How can a small helical protein cover a greasy surface while also satisfying the charged and polar groups around it? That was the problem posed by this site on L-2-amino-thiazoline-4-carboxylic acid hydrolase from Sorangium cellulosum, where leucines and phenylalanines lay alongside lysines, glutamates and threonines.

Target sequence: MSSPSERLAQILAEGRVIATRELGEACAAELHTHAKERYLALEATMPRFRSSTNRKLFELGPPVLAIYQALLHDLGVDREPALRLAEGMLLAFYRTQLNRSPLLGAAMDVVFRLKPARSLLMITLRADEPEGIRFDEASGTGALLAFDVHACPIVAFARRHGAPEIVPMICRLDDLKVKELHGIELRRTGTLGTGAERCDFRYVTAKK

Starting minibinder, 67 residues forming three helices: RDLSDEEIVLAIAKVIGEAVLIDSSSSSSSERTRRYRRKFERYRRSGNKDDLLDFFADVARDRLFGP

Folding the sequences together gives this model.
């Protein structure tokens, strides 16, 4: 299983072209060094999750924060360009992680369409532990799968380090991830990362 | 007779496993897909439904909360 440290290395590697274009080669090499140093400083502050759900969900928080801190504080990049570059590097990595298998995608569509499979999925995802995700299934929504997130470990971690502004780029990955499913869309009206009271996940049949 | 909820989920998990075997046979299969294959093959060797459910949970969890 991948770790936040491994993800940092992957984001830095896949984001190298974008970082070199935006910063120049010397500065991009400095970013690589500073981001690793920032990550090491973050390690002692990271929650230690027992649940695979929380470990997977939290995985990208520290790497993205480390890159952002290096850009902002070590390289003197202004906030908005730093956020844009961090997201560009994150997306360069994340596109390599998406699985576009037609067979696997179709099989997973069945999970969302069958109540017993959805019920087992929701039970499997439950991860009651300190600092972990807290969510409840939402009823009466008309969606195939619906839940509300009331606490997110990435949001809590980013806030603790004074950088809640990194959270929305991570949340936007959910819109890409749902494309691994065939015929299903994700609808959300807000996220904890943008100041909403909850993240309202609603997976619905896609319009043709 | 009707299948139980458990029987339905296990059948779905097997279909997903066969899809993973097909996908992972390519020379460019991903690390994530190779992990799924290892878990499904563990089930195939053991015949234990708990190994199949562990495989299902790993694949399904990644759809919602994976990186």

All structures here were predicted, and every change in binding was computed from them rather than measured. Each candidate carried one or more swaps in the binder and was compared with the baseline, the best design up to that point.

## Candidate 1: R35K

Binder Arg35, on helix 2, sat close to the like charge of target Lys56. With lysine in its place, predicted binding was essentially unchanged, and the baseline stayed. The new side chain made no lasting contact with the target, which suggested that the original repulsion had cost little.

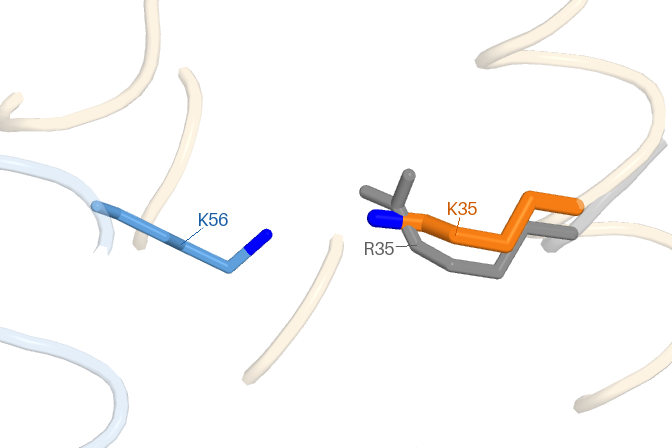
R35K beside target Lys56, with the old side chain in gray, the new one in orange and target residues in blue. Here and below, any dashes link polar atoms that lie close in one sampled model; only those that persist from model to model count as bonds in the text.

## Candidate 2: Y36F/F65G

Binder Tyr36, on helix 2, had no regular partner. Phe65, ending helix 3, lay against target Thr53, Leu57, Leu125, Ile133 and Phe147, and shared a backbone hydrogen bond with Leu57. The pair brought a large predicted loss and was discarded. The binder could no longer be placed reliably. Glycine would leave the ring's hydrophobic pocket empty, a likely cause, although the swaps were not separated.

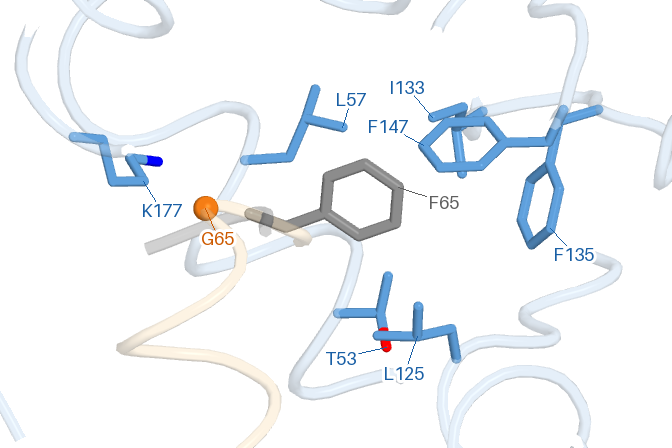
F65G, overlaid on the earlier design's pose, among target Thr53, Leu57, Leu125, Ile133 and Phe147.

## Candidate 3: V20Y

On binder helix 1, Val20 only grazed target Leu104. Tyrosine left the modelled interaction about as strong as before and was not kept. Its ring did settle against Leu104, but binder Asp23 lost touch with target Ser101, and binder Thr33 lost its hydrogen bond to target Asn99. These changes may have cancelled out.

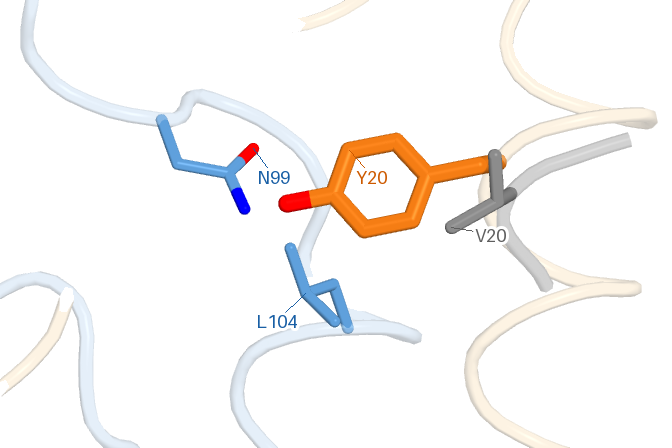
V20Y with target Asn99 and Leu104.

## Candidate 4: F56W/A57L/L64Q

These swaps all fell on binder helix 3. Phe56 had touched target Val111 and Leu120, and Ala57 target Thr124. Binder Leu64 had nestled among target Phe112, Leu121, Leu125, Leu145, Phe147 and Tyr203. Predicted binding was far weaker, so the baseline stood. No dependable bound arrangement emerged. Burying a polar amide in the leucine's oily pocket was plausibly costly, but the bulkier tryptophan and leucine could also have crowded the interface.

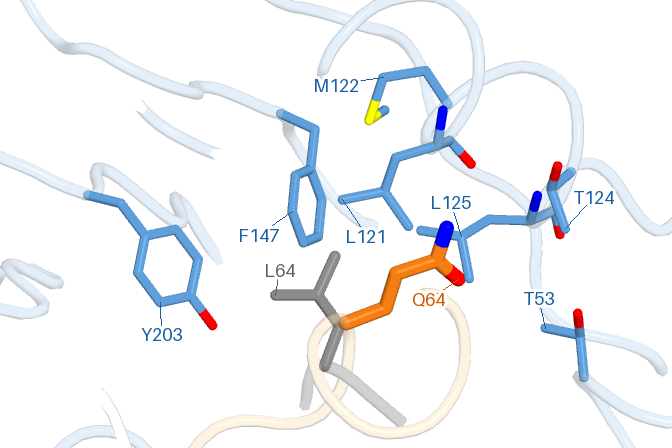
L64Q, superimposed on the earlier design's pose, with target Leu121, Leu125, Phe147 and Tyr203.

## Candidate 5: K49L/F65L

Binder Lys49, on helix 3, made no persistent contact, while Phe65 occupied the pocket around target Leu57, Ile133 and Phe147. The modelled interaction got weaker, and neither swap was retained. The pose was too uncertain to show new contacts. Leucine may have been too small to replace the ring, though K49L could have contributed.

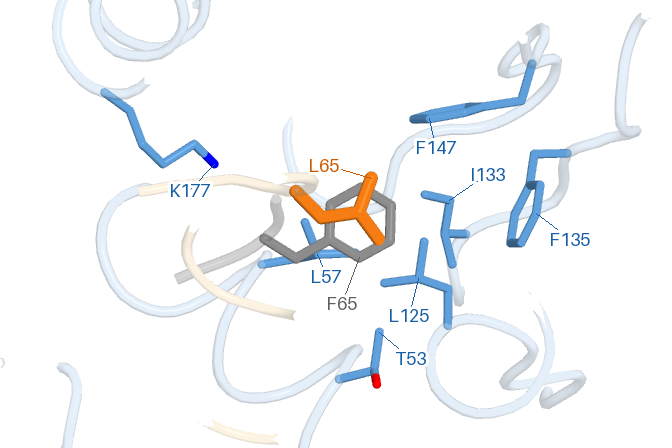
F65L amid target Thr53, Leu57, Leu125, Ile133, Phe135 and Phe147.

## Candidate 6: L64M

Binder Leu64 sat in the hydrophobic cluster around target Phe112 and Tyr203, with its backbone hydrogen-bonded to target Lys177. Methionine improved predicted binding, and this design became the baseline.

Met64 kept target Phe112, Leu121, Leu125, Phe147 and Tyr203, but gave up Leu145 and the hydrogen bond. Binder Arg61 shifted from target Leu125 to Thr124. The contacts alone did not explain the gain. Perhaps methionine, unbranched and flexible yet still nonpolar, fitted the aromatic walls with less strain.

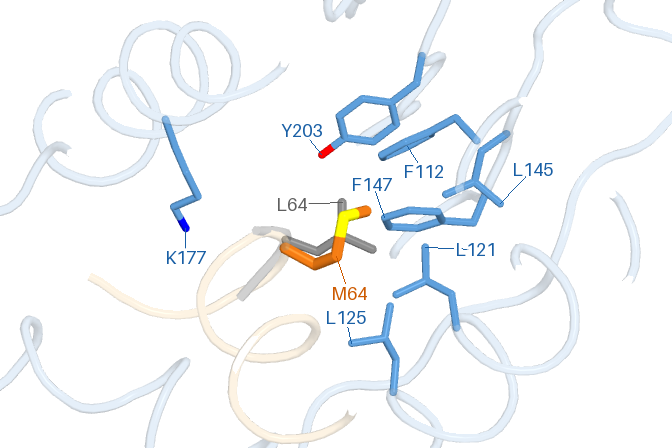
L64M with target Phe112, Leu121, Leu125, Leu145, Phe147, Lys177 and Tyr203.

## Candidate 7: A19I/R63I

Binder Ala19, on helix 1, rested on target Leu103 and Leu104. Binder Arg63, on helix 3, touched target Met108 and formed a salt bridge with Glu180. The result was a predicted loss, and the pair was dropped.

Ile19 kept the same partners, while Ile63 met target Met108 and Phe112 but could not pair with the glutamate. Some contacts formed elsewhere, yet the links from binder Asp58 to target Lys56 and from binder Arg61 to target Thr53 disappeared. The added nonpolar contact probably failed to repay the lost polar interactions.

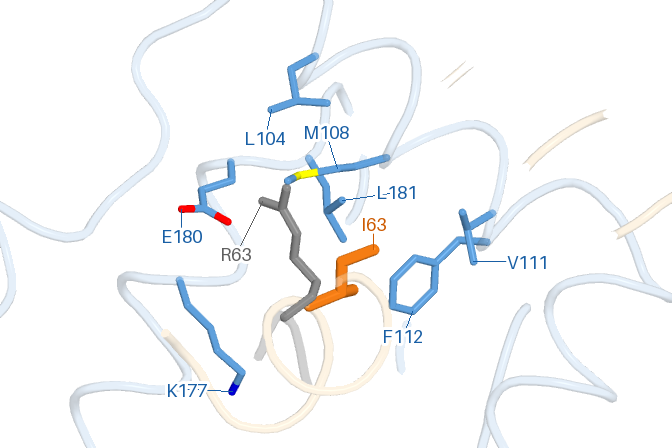
R63I near target Met108, Phe112, Lys177 and Glu180.

## Candidate 8: I16F/R61Q/F65Q

Binder Ile16, on helix 1, contacted target Ala107 and Met108. Binder Arg61 lay along target Ser52 and Lys56, hydrogen-bonding to Thr53 and the backbone of Thr124. The pocket around binder Phe65 now included target Phe135. Predicted binding was sharply reduced, leaving the baseline in place, and the model found no convincing pose. A polar group in the ring's pocket was one suspect, but the lost arginine and the added bulk at position 16 were others.

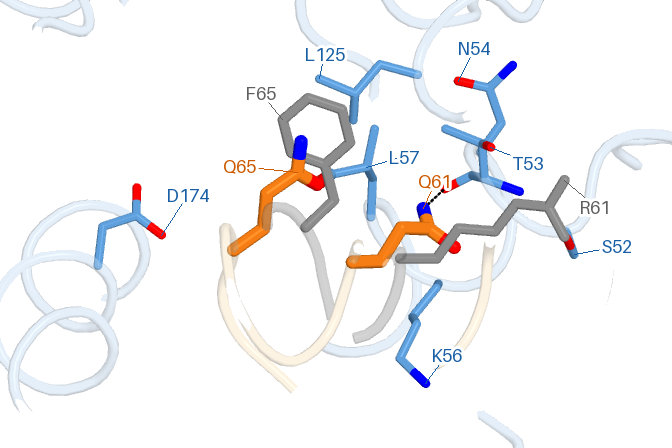
R61Q and F65Q with target Ser52, Thr53, Lys56, Leu57 and Leu125.

## Candidate 9: E31N/F65I

Glu31, on binder helix 2, merely brushed target Ser2, whereas binder Phe65 reached the target's strand residues Ile133, Phe135 and Phe147. The modelled interaction got much weaker, and the candidate was set aside. Its placement was unreliable. Isoleucine is hydrophobic but short and branched near the backbone, so it probably could not stand in for a flat ring. An effect of E31N was not excluded.

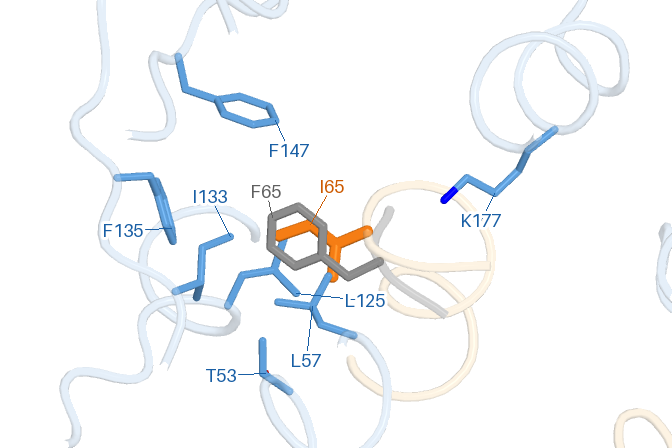
F65I with target Leu57, Leu125, Ile133, Phe135 and Phe147.

## Candidate 10: F65L

Here binder Phe65, which spanned its pocket from target Thr53 to Phe147, was swapped alone. A large predicted loss followed, and phenylalanine stayed. Leu65 still touched target Thr53, Leu57 and Leu125, but no longer Ile133, Phe135 or Phe147. This isolated the position and suggested that hydrophobicity was not enough: the side chain also had to reach the strands. That reading fitted the glycine, glutamine and isoleucine variants too.

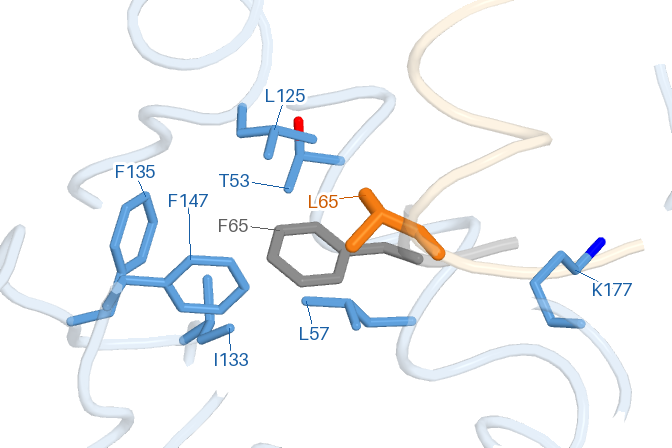
F65L with target Thr53, Leu57, Leu125, Ile133, Phe135 and Phe147.

## Candidate 11: L10V/T33Q

Binder Leu10, on helix 1, had no stable target contact, and Thr33, on helix 2, hydrogen-bonded to target Asn99. Predicted binding was stronger, and both swaps joined L64M in the baseline.

Neither new residue engaged the target consistently. Among the shifts elsewhere, binder Asp23 gained a hydrogen bond to target Ser101, and binder Pro67 traded target Glu59 for Arg7. The contacts offered no clear explanation. Glutamine generally suits a helix better than threonine, but neither swap could be credited separately.

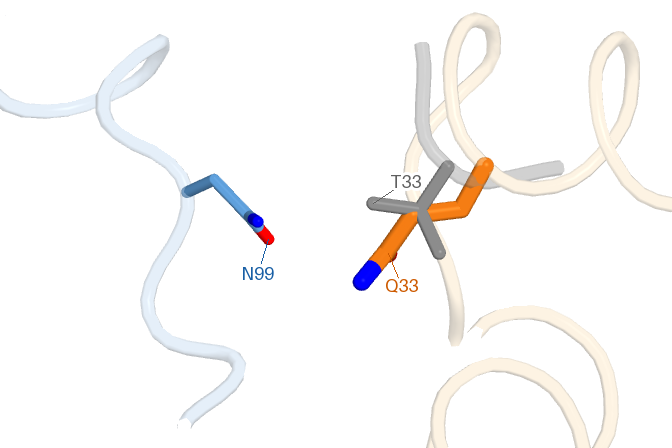
T33Q beside target Asn99.

## Candidate 12: A13I/K14E/A60V

Binder Ala13 and Lys14, on helix 1, lacked regular partners, and Ala60, on helix 3, only skimmed target Leu121, Thr124 and Leu125. The modelled interaction got stronger, so all three swaps were carried forward.

Val60 now pressed against target Leu121 and Thr124, while binder Ile13 lightly touched target Leu120 and binder Glu14 stayed unengaged. Binder Phe56 also gained target Leu121, and binder Arg32 formed a salt bridge with target Glu180. Valine plausibly filled a gap left by alanine, although its share of the gain was not isolated.

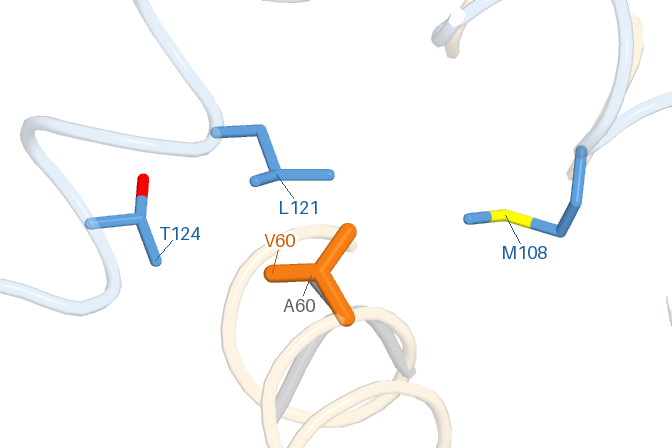
A60V with target Met108, Leu121 and Thr124.

## Candidate 13: Y36W

Binder Tyr36 still had no sustained contact with the target. Tryptophan brought no appreciable predicted gain or loss and was not adopted. The larger ring reached target Leu104, and new hydrogen bonds appeared elsewhere. However, binder Phe56 lost target Leu121 and binder Met64 lost target Phe147, so the additions may have been offset by looser central packing.

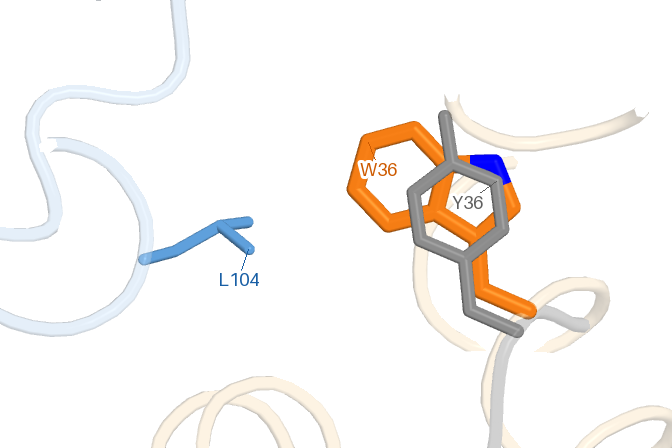
Y36W beside target Leu104.

## Candidate 14: I12L/F55H/F65L

Binder Ile12, on helix 1, touched target Val110 and Leu114. On binder helix 3, Phe55 had no steady partner and Phe65 filled its usual pocket. Predicted binding fell steeply, and the baseline was retained. Binder Leu12 exchanged target Leu114 for Val111, binder His55 found no partner, and Leu65 held only target Thr53 and Leu125. Given its effect alone, F65L was the likeliest cause.

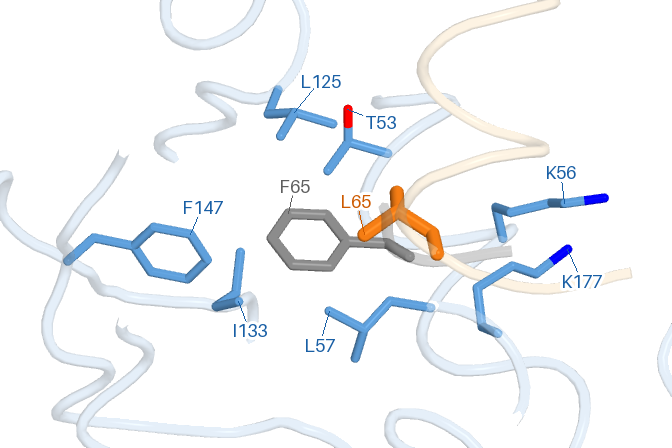
F65L with target Thr53, Leu57, Leu125, Ile133 and Phe147.

## Candidate 15: A19I

Binder Ala19, lying on target Leu103 and Leu104, was now swapped by itself. Predicted binding was about the same, and alanine remained. Isoleucine touched the same leucines, while binder Ile22 lost target Leu103, so the extra bulk seemed merely to redistribute contact. Although the baseline differed, this pointed to R63I as the likelier source of the loss in candidate 7.

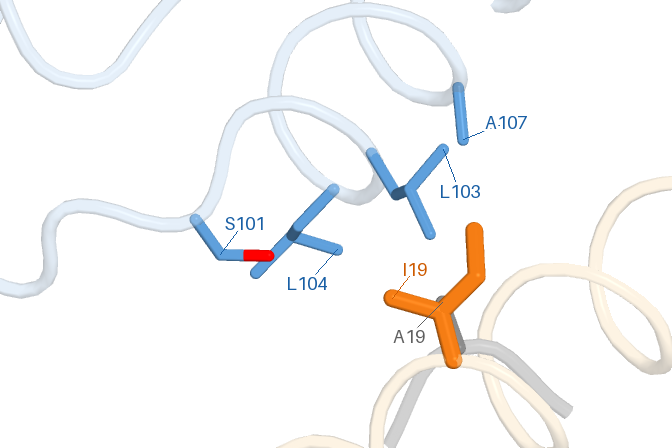
A19I with target Ser101, Leu103, Leu104 and Ala107.

## What the predictions favored

The best design overall was candidate 12, carrying L10V/A13I/K14E/T33Q/A60V/L64M. Its predicted binding was far stronger than that of the start, and its interface was modelled with confidence.

Final sequence: RDLSDEEIVVAIIEVIGEAVLIDSSSSSSSERQRRYRRKFERYRRSGNKDDLLDFFADVVRDRMFGP

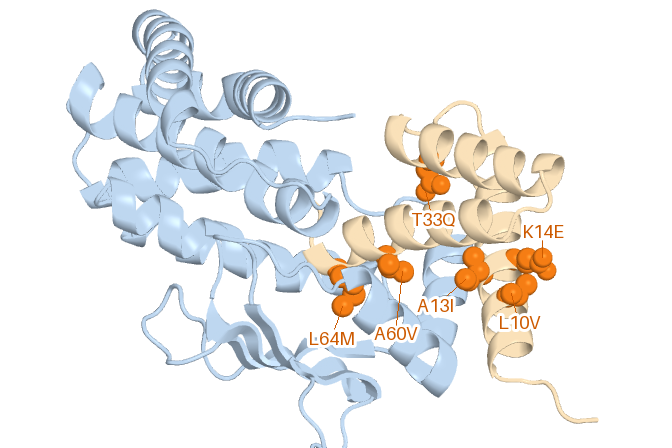
The whole final complex, with the target in pale blue, the binder in pale orange and side chains that differ from the start as orange spheres.

The predictions favored a binder anchored by the end of helix 3: phenylalanine at position 65 reaching the target's strands, and a flexible nonpolar methionine at 64. Valine at 60 added packing against target Leu121 and Thr124, though it was tested only with other swaps. Binder Phe56, together with Ile12 and Ile16 on helix 1, covered the adjoining hydrophobic surface.

Around that core, the favored design matched the target's polar groups. Binder Asp58 and Asp62 paired with target Lys56, binder Arg32 and Arg63 paired with target Glu180, and binder Arg61 hydrogen-bonded to target Ser52 and Thr53.

The predictions argued most clearly against a smaller, nonaromatic residue at binder position 65. On the less direct evidence of combined swaps, they also disfavored a polar residue at 64 and removal of the arginine at 63. Extra bulk at 19, 20 or 36, near target Leu104, brought no predicted benefit.